The binder covered a patch of ribosomal protein bL9 where exposed strands ran beside helix ends and their adjoining loops, offering backbone groups, small hydrophobic side chains and scattered acidic residues. The starting design, an 81-residue minibinder, lay across it with its first helix, supported by its second. All structures and binding changes described here were computed, not measured.

Target sequence: MEVILLESIGKLGKLGDKVSVKGGFGRNYLVPQGKAVPATGDNVARFEERRAELEKAAADKLAAAQARAEQLNDLELSVVAKAGDEGKLFGSIGTRDIADAISGAGIAVEKSEVRLPAGVIRTIGEFDITVQLHPEVSAHLKLIVVAE

Starting binder: GEEEEKRRRRRKIILLKIIIKIFNAVNIAINKIRKRIKELIKKEKDEFVREVLMQILNQIFRAIRRAIRKFFRELLKRVQQ

Structure prediction before any mutation:
């Protein structure tokens, strides 16, 4: 029997592939488990409608991330922190603090989108910040930490 | 006395925070303007002219950012004095 896969299934195929399977496997495993539908004319039409919807949603998500990246790229922002005489912060500046600073300036950013591979910031200075907005889209800005 | 010094420090912190908000708003506005000019330059058909205009844009905005940062750095020094 022929079925349309609703998810990637190992060696069998990828989402949307029309594949030929043994009737028992299709009827007793793939279809009941929601992993495929029979490749009827109606199901082919329903899947193509669903595929178009999924592709449009992915494209919209990517475009939104690109628009956010344009607002953030090459931006310079300052934050205030308490520091000692040698520029060491009494606390630290983490991803939440950076997300709050960017959001407070009017560009919405979540803590989970901010990347600090070297860990939290513990000194005054200038720091390069990466904001990961989408698997394919990142933005780079400069954060300037100023003593109180 | 001690109460006056506490009030003075509190006012300095308030001024510092306001100045930082202004600095951040200015940098956001500058970034938007730079990107709009970049879009206009991309419409130029001549590759050499495009490249020259992009170099000029980068030089101008680098100078603007340096000037703004210098100004705010001096202003912050005055507040903390």
């Amino acid at each position: 029997m022929e079925v349309i896969l609703l998810e990637s299934i190992g060696k069998l195929g990828k989402l949307g592939d029309k594949v030929s399977v043994k009737g028992g496997f299709g009827r007793n495993y793939l279809v009941p488990q929601g992993k495929a539908v029979p490749a009827t004319g109606d199901n082919v039409a329903r899947f193509e409608e669903r595929r178009a919807e999924l592709e449009k949603a992915a494209a919209d998500k990517l475009a939104a991330a690109q628009a956010r990246a344009e607002q953030l790229n090459d931006l310079e922002l300052s934050v205030v922190a308490k520091a000692g005489d040698e520029g060491k912060l009494f606390g630290s500046i983490g991803t939440r603090d950076i997300a709050d600073a960017i959001s407070g300036a009017g560009i919405a950013v979540e803590k989970s989108e901010v990347r600090l591979p070297a860990g939290v910031i513990r000194t005054i200075g200038e720091f390069d910040i990466t904001v990961q907005l989408h698997p394919e889209v990142s933005a780079h800005l400069k954060l300037i930490v100023v003593a109180e | 006395g001690e109460e006056e010094e506490k009030r003075r420090r509190r006012r300095k912190i308030i001024l510092l925070k306001i100045i930082i908000k202004i600095f951040n708003a200015v940098n956001i506005a500058i970034n938007k303007i730079r990107k709009r000019i970049k879009e206009l330059i991309k419409k130029e058909k001549d590759e050499f002219v495009r490249e020259v205009l992009m170099q000029i844009l980068n030089q101008i905005f680098r100078a603007i950012r340096r000037a703004i940062r210098k100004f705010f750095r001096e202003l912050l020094k005055r507040v903390q004095q």

Each variant was made from the best design so far, called the parent sequence.

## Variant 1

Put simply, Asn31Phe, Arg69Leu and Gln80Trp together made the binder stick far less tightly in the prediction. Binder Asn31 had hydrogen-bonded to the backbone of target Gln71 and Asn73, Arg69 had formed a salt bridge with target Glu76, and Gln80 had bonded to the backbone of target Ala147. No reliable pose emerged with the hydrophobic replacements, and no single edit could be blamed.

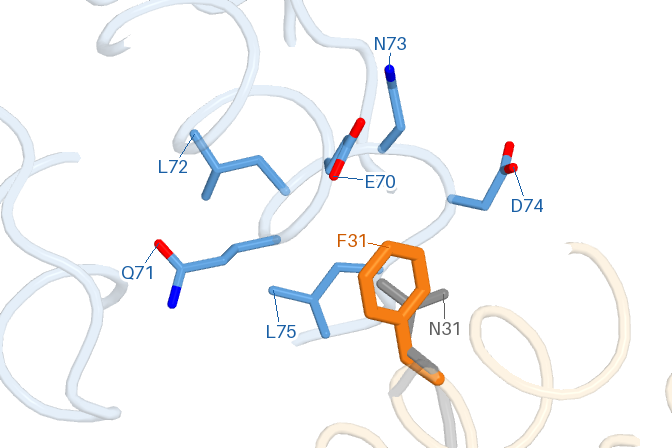
Asn31Phe laid onto the parent's pose near target Gln71, Asn73 and Leu75, with the old side chain gray, the new one orange and target residues blue. Throughout, dashed lines are the polar contacts of just the one model drawn; only those that persist from model to model count as bonds in the text.

## Variant 2

With Lys32Leu in place, the parent sequence was expected to be matched as a binder. Neither side chain made lasting contact with the target, and the edit was not kept.

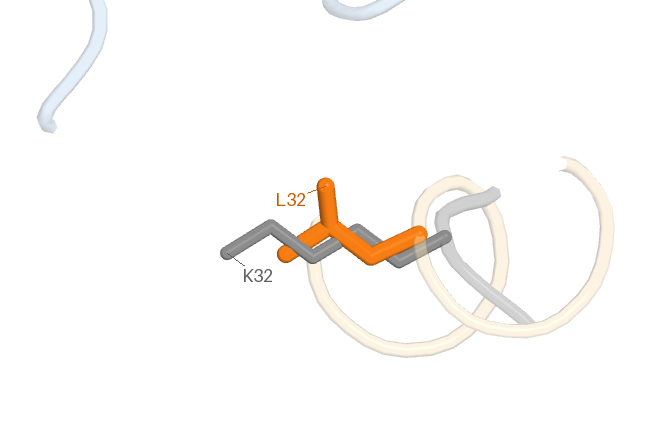
Lys32Leu, with no target residue close enough to draw.

## Variant 3

Lys21Ala, Arg34Lys and Lys35Ala were predicted to leave the binder better able to bind, and all were carried forward. Binder position 21 made no steady contact in either form, position 34 lost its salt bridge to target Asp74, and Ala35 only grazed target Glu70. Elsewhere, binder Ile28 reached target Ile107, and Asn31 and Lys32 settled against target Gln71, though other contacts lapsed. The helix may have seated better, but no edit could be credited alone.

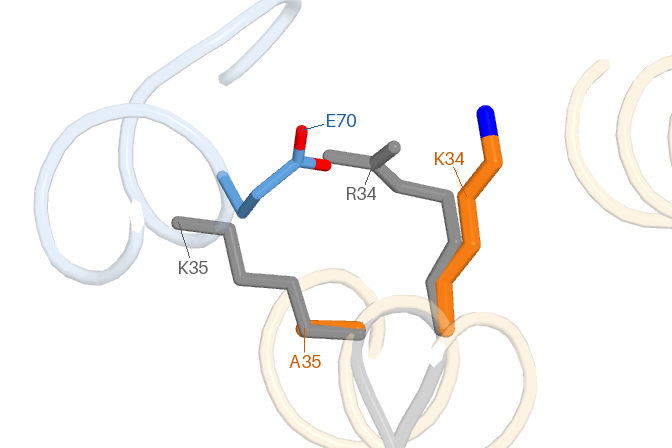
Lys35Ala and Arg34Lys near target Glu70, with the old binder laid onto the new pose.

## Variant 4

Ile20Leu, Asn31Tyr and Arg69His were evaluated together, and the computed call was strongly unfavorable. No dependable pose was found. The edits disturbed binder Ile20's seat on target Ser78, Val80 and Val146, and again replaced the amide at 31 and the arginine at 69, so several causes were possible.

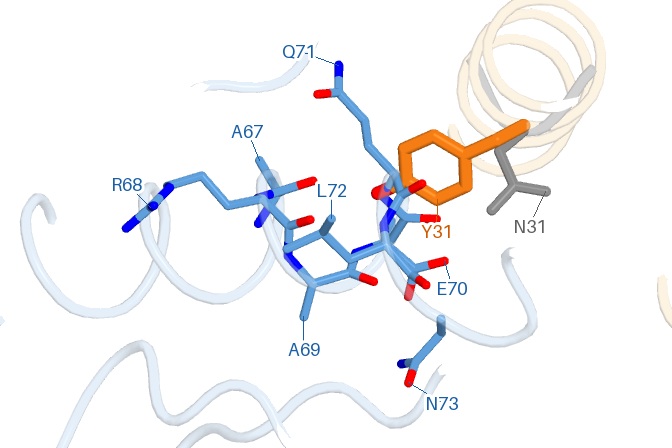
Asn31Tyr laid onto the parent's pose, beside target Ala67 through Asn73.

## Variant 5

Set against the parent sequence, the variant with Leu16Val, Asn27Leu and Arg69Glu was a weaker binder in the model. Binder Val16 scarcely reached target Val80, Leu27 could not keep the hydrogen bond to the backbone of target Glu76, and Glu69 faced that same acid with a like charge. Any of these might have outweighed new contacts, including a salt bridge from binder Lys17 to target Glu148.

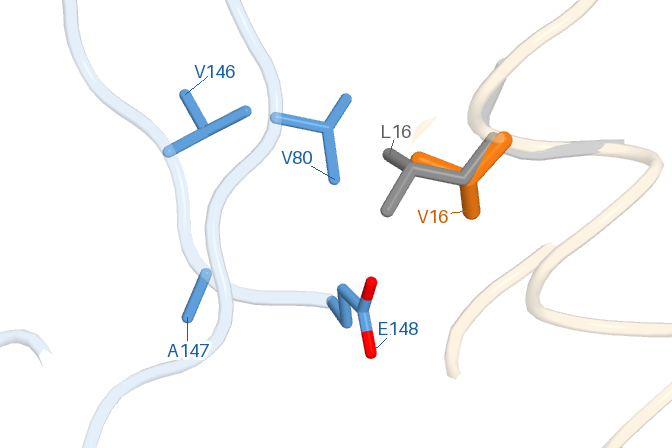
Leu16Val near target Val80, Val146, Ala147 and Glu148.

## Variant 6

Engineered into the parent sequence, Asn27Ala, Ala35Leu and Arg69Leu loosened predicted binding. Binder Leu35 rested against target Glu70 and Gln71, but positions 27 and 69 gave up their hydrogen bond and salt bridge to target Glu76. Binder Asn31 also lost its bond to target Asn73. The added hydrophobic contact apparently did not repay these polar losses.

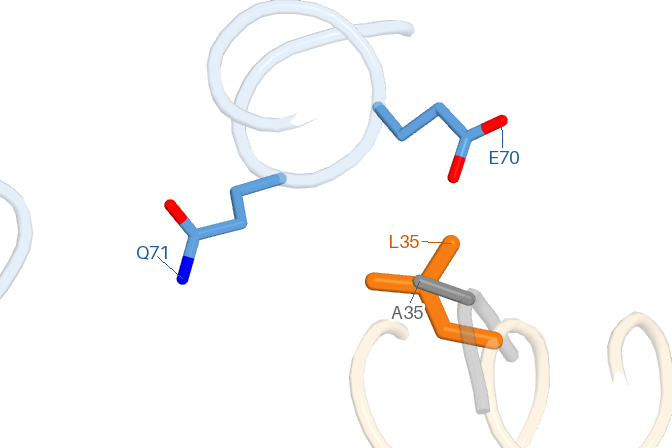
Ala35Leu beside target Glu70 and Gln71.

## Variant 7

Put simply, Ile13Val was expected to make the binder stick much as before. Both side chains lay against target Glu148, so isoleucine's extra carbon seemed dispensable. The parent sequence stood.

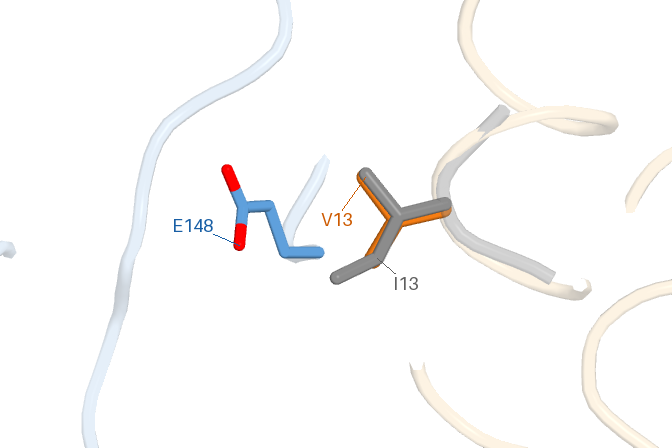
Ile13Val beside target Glu148.

## Variant 8

With Asn31Leu introduced, the parent sequence remained the better binder by prediction. Leucine still touched target Leu75 but could not hydrogen-bond to the backbone of target Gln71 and Asn73. Because the two side chains are similar in size, this lone edit suggested that the amide itself mattered.

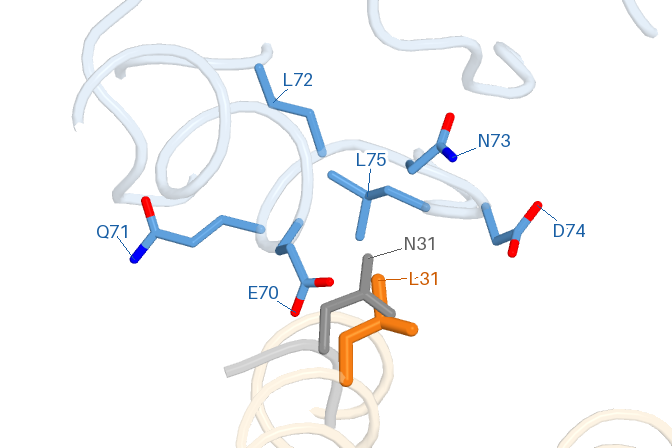
Asn31Leu beside target Glu70 through Leu75.

## Variant 9

Leu16Ile, Ile20Phe and Arg69Tyr were predicted to leave the binder much less able to bind. The model gave no trustworthy pose. Binder positions 16 and 20 had both rested on target Val80, where a ring may have been too bulky, but tyrosine also removed the charge that had paired with target Glu76.

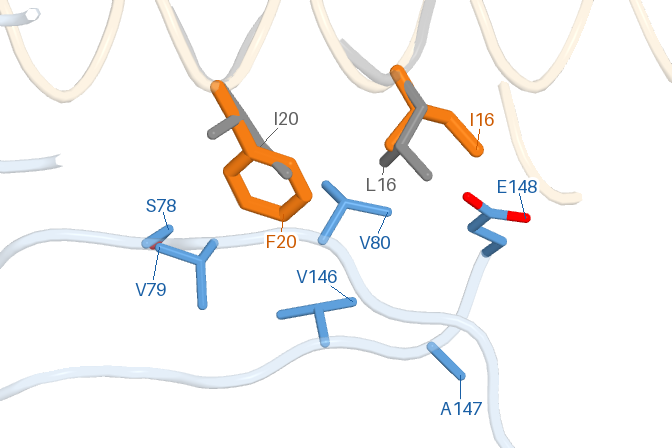
Ile20Phe and Leu16Ile near target Ser78, Val80, Val146 and Glu148.

## Variant 10

Leu16Val was evaluated alone, and the computed call was neutral. The shorter side chain left target Glu148 and only brushed Val80, while binder Leu76 gained contact with target Val146. The edit was not kept, but the result pointed to positions 27 and 69 as the likelier trouble in variant 5.

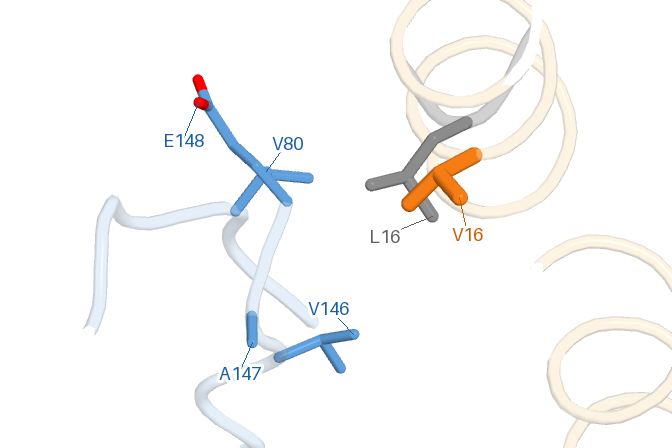
Leu16Val near target Val80 and Val146 through Glu148.

## Variant 11

Set against the parent sequence, Ile28Val gave a stronger predicted binder and was carried forward. Valine kept contact with target Leu75, Ala105 and Ile107 and added Gly106, whose backbone gained a hydrogen bond from binder Lys32. A smaller branched side chain probably let the helix sit closer to this hydrophobic patch.

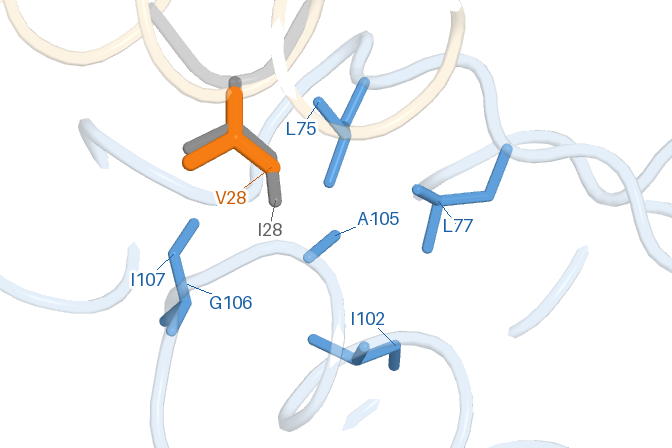
Ile28Val among target Leu75, Leu77, Ala105, Gly106 and Ile107.

## Variant 12

Engineered into the new parent sequence, Ile20Val tightened modelled binding and was also retained. Valine stayed on target Ser78 and Val80 but let go of Val146, while binder Phe23 gained contact with target Glu76, Leu77 and Ile144. Trimming one side chain seemed to let its neighbor lie more fully against the strands.

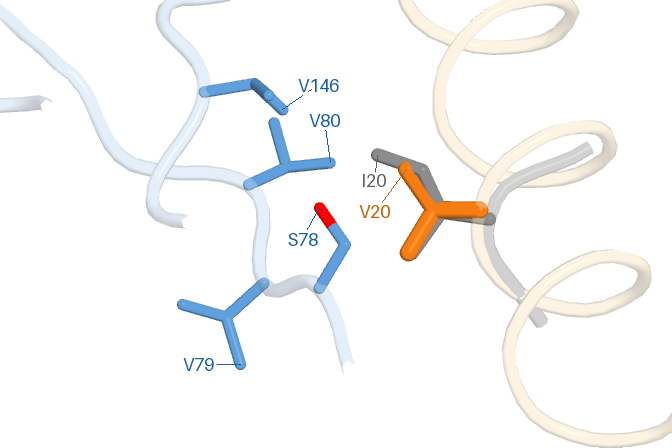
Ile20Val near target Ser78, Val79, Val80 and Val146.

## Variant 13

Put simply, Ile13Thr left the binder's predicted grip about the same. Threonine lay against target Glu148 as isoleucine had, suggesting that this position need not be hydrophobic. The edit was not adopted.

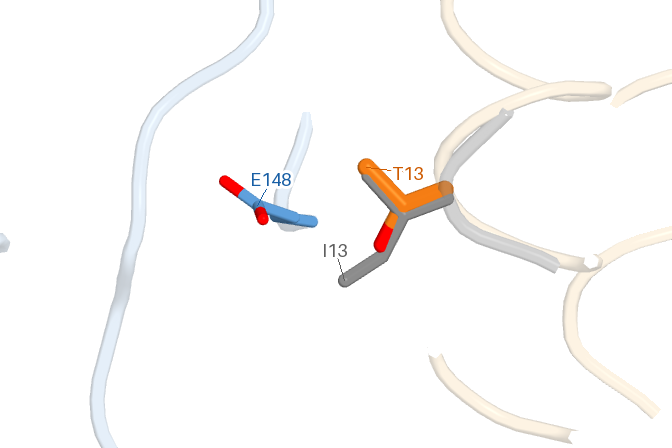
Ile13Thr beside target Glu148.

## Variant 14

With Arg36Ala applied, the parent sequence was expected to be matched. Neither residue engaged the target steadily, which may explain why the lost charge went unnoticed. The parent sequence was kept.

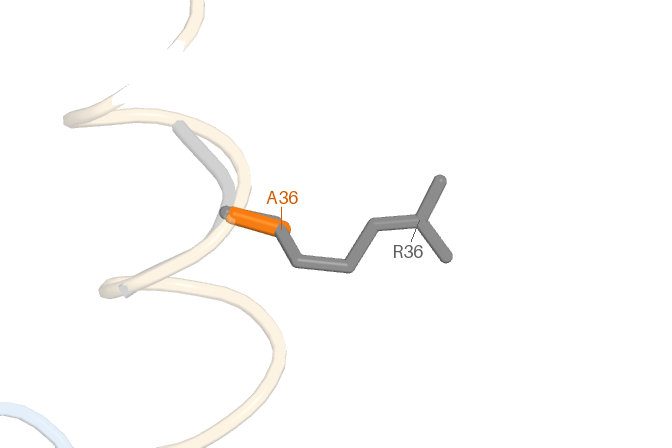
Arg36Ala, with no target residue near enough to show.

## Variant 15

Leu16Val, now alongside Val20 and Val28, was predicted to leave the binder about as able to bind. Valine held target Val80 but lost Glu148. Binder Phe72 and Leu76 gained contact with target Val146 as packing on target Leu75 and Gln71 receded, apparently an even trade. Leu16 stayed.

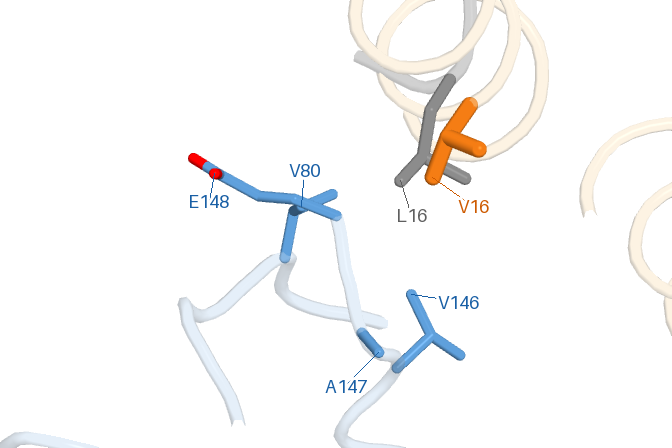
Leu16Val beside target Val80, Val146, Ala147 and Glu148.

## Variant 16

Val20Leu was evaluated, and the computed call was unfavorable. Leucine restored contact with target Val146, but binder Phe23 came away from target Leu77 and Ile144, and binder Arg69 lost a salt bridge to target Glu126. As with isoleucine, the longer side chain seemed to prop the helix away from the surface.

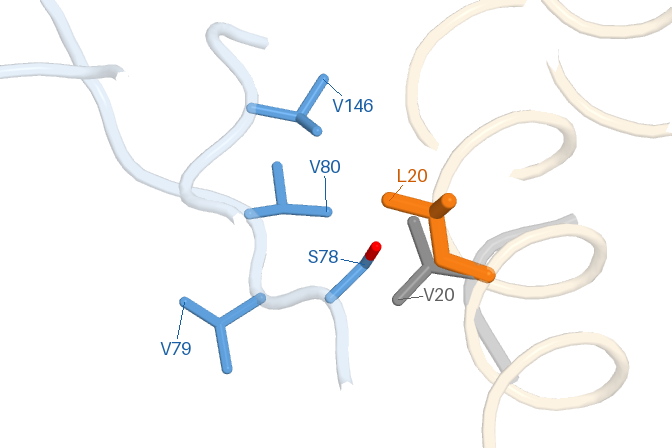
Val20Leu near target Ser78, Val79, Val80 and Val146.

## Variant 17

Set against the parent sequence, the variant with Ile13Thr, Ile14Ala and Ala67Val was an equivalent binder in the model. Binder Thr13 added a hydrogen bond to target Glu148, perhaps too exposed to water to count, while positions 14 and 67 made no steady contact. None of the edits was kept.

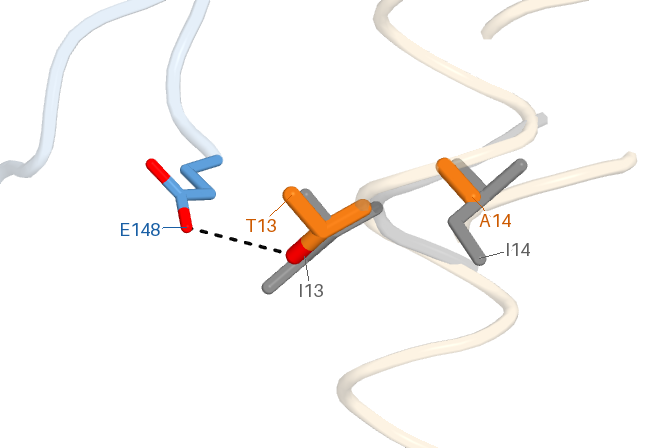
Ile13Thr and Ile14Ala near target Glu148.

## What the target favored

The best design was variant 12, carrying Ile20Val, Lys21Ala, Ile28Val, Arg34Lys and Lys35Ala. It was predicted to bind far better than the starting design, with a confidently modelled interface.

Final binder: GEEEEKRRRRRKIILLKIIVAIFNAVNVAINKIKARIKELIKKEKDEFVREVLMQILNQIFRAIRRAIRKFFRELLKRVQQ

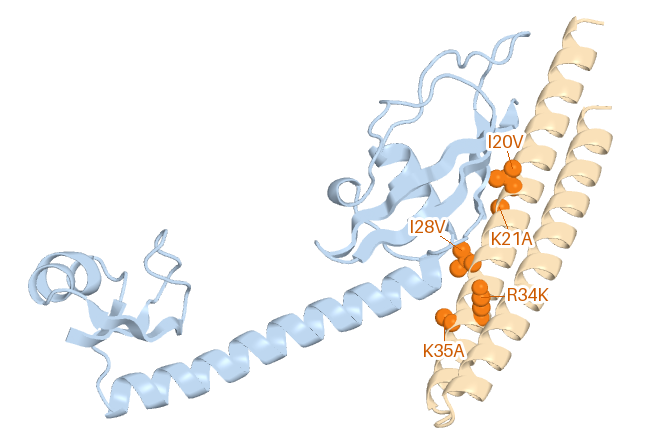
The final complex, with the target pale blue, the binder pale orange and the side chains that differ from the start as orange spheres.

The predictions favored small branched hydrophobic side chains at the heart of the binder's first helix: Val20 over target Ser78 and Val80, and Val28 against target Leu75, Ala105 and Ile107. Between them, binder Phe23 spread across the strands and Asn24 bonded to the backbone of target Ser78, though neither was varied.

They also favored polar partners for the target's exposed backbone and acids. The evidence was clearest for binder Asn31, bonded to target Gln71 and Asn73. Binder Asn27, on the backbone of target Glu76, and Arg69, paired with target Glu76 and Glu126, looked worth keeping, although they were only replaced alongside other edits. Binder positions 13, 16 and 36 tolerated the smaller residues tried.

The changes to avoid, by these predictions, were side chains larger than valine at binder positions 20 and 28, hydrophobic or aromatic replacements for Asn31, and probably the loss of positive charge facing target Glu76.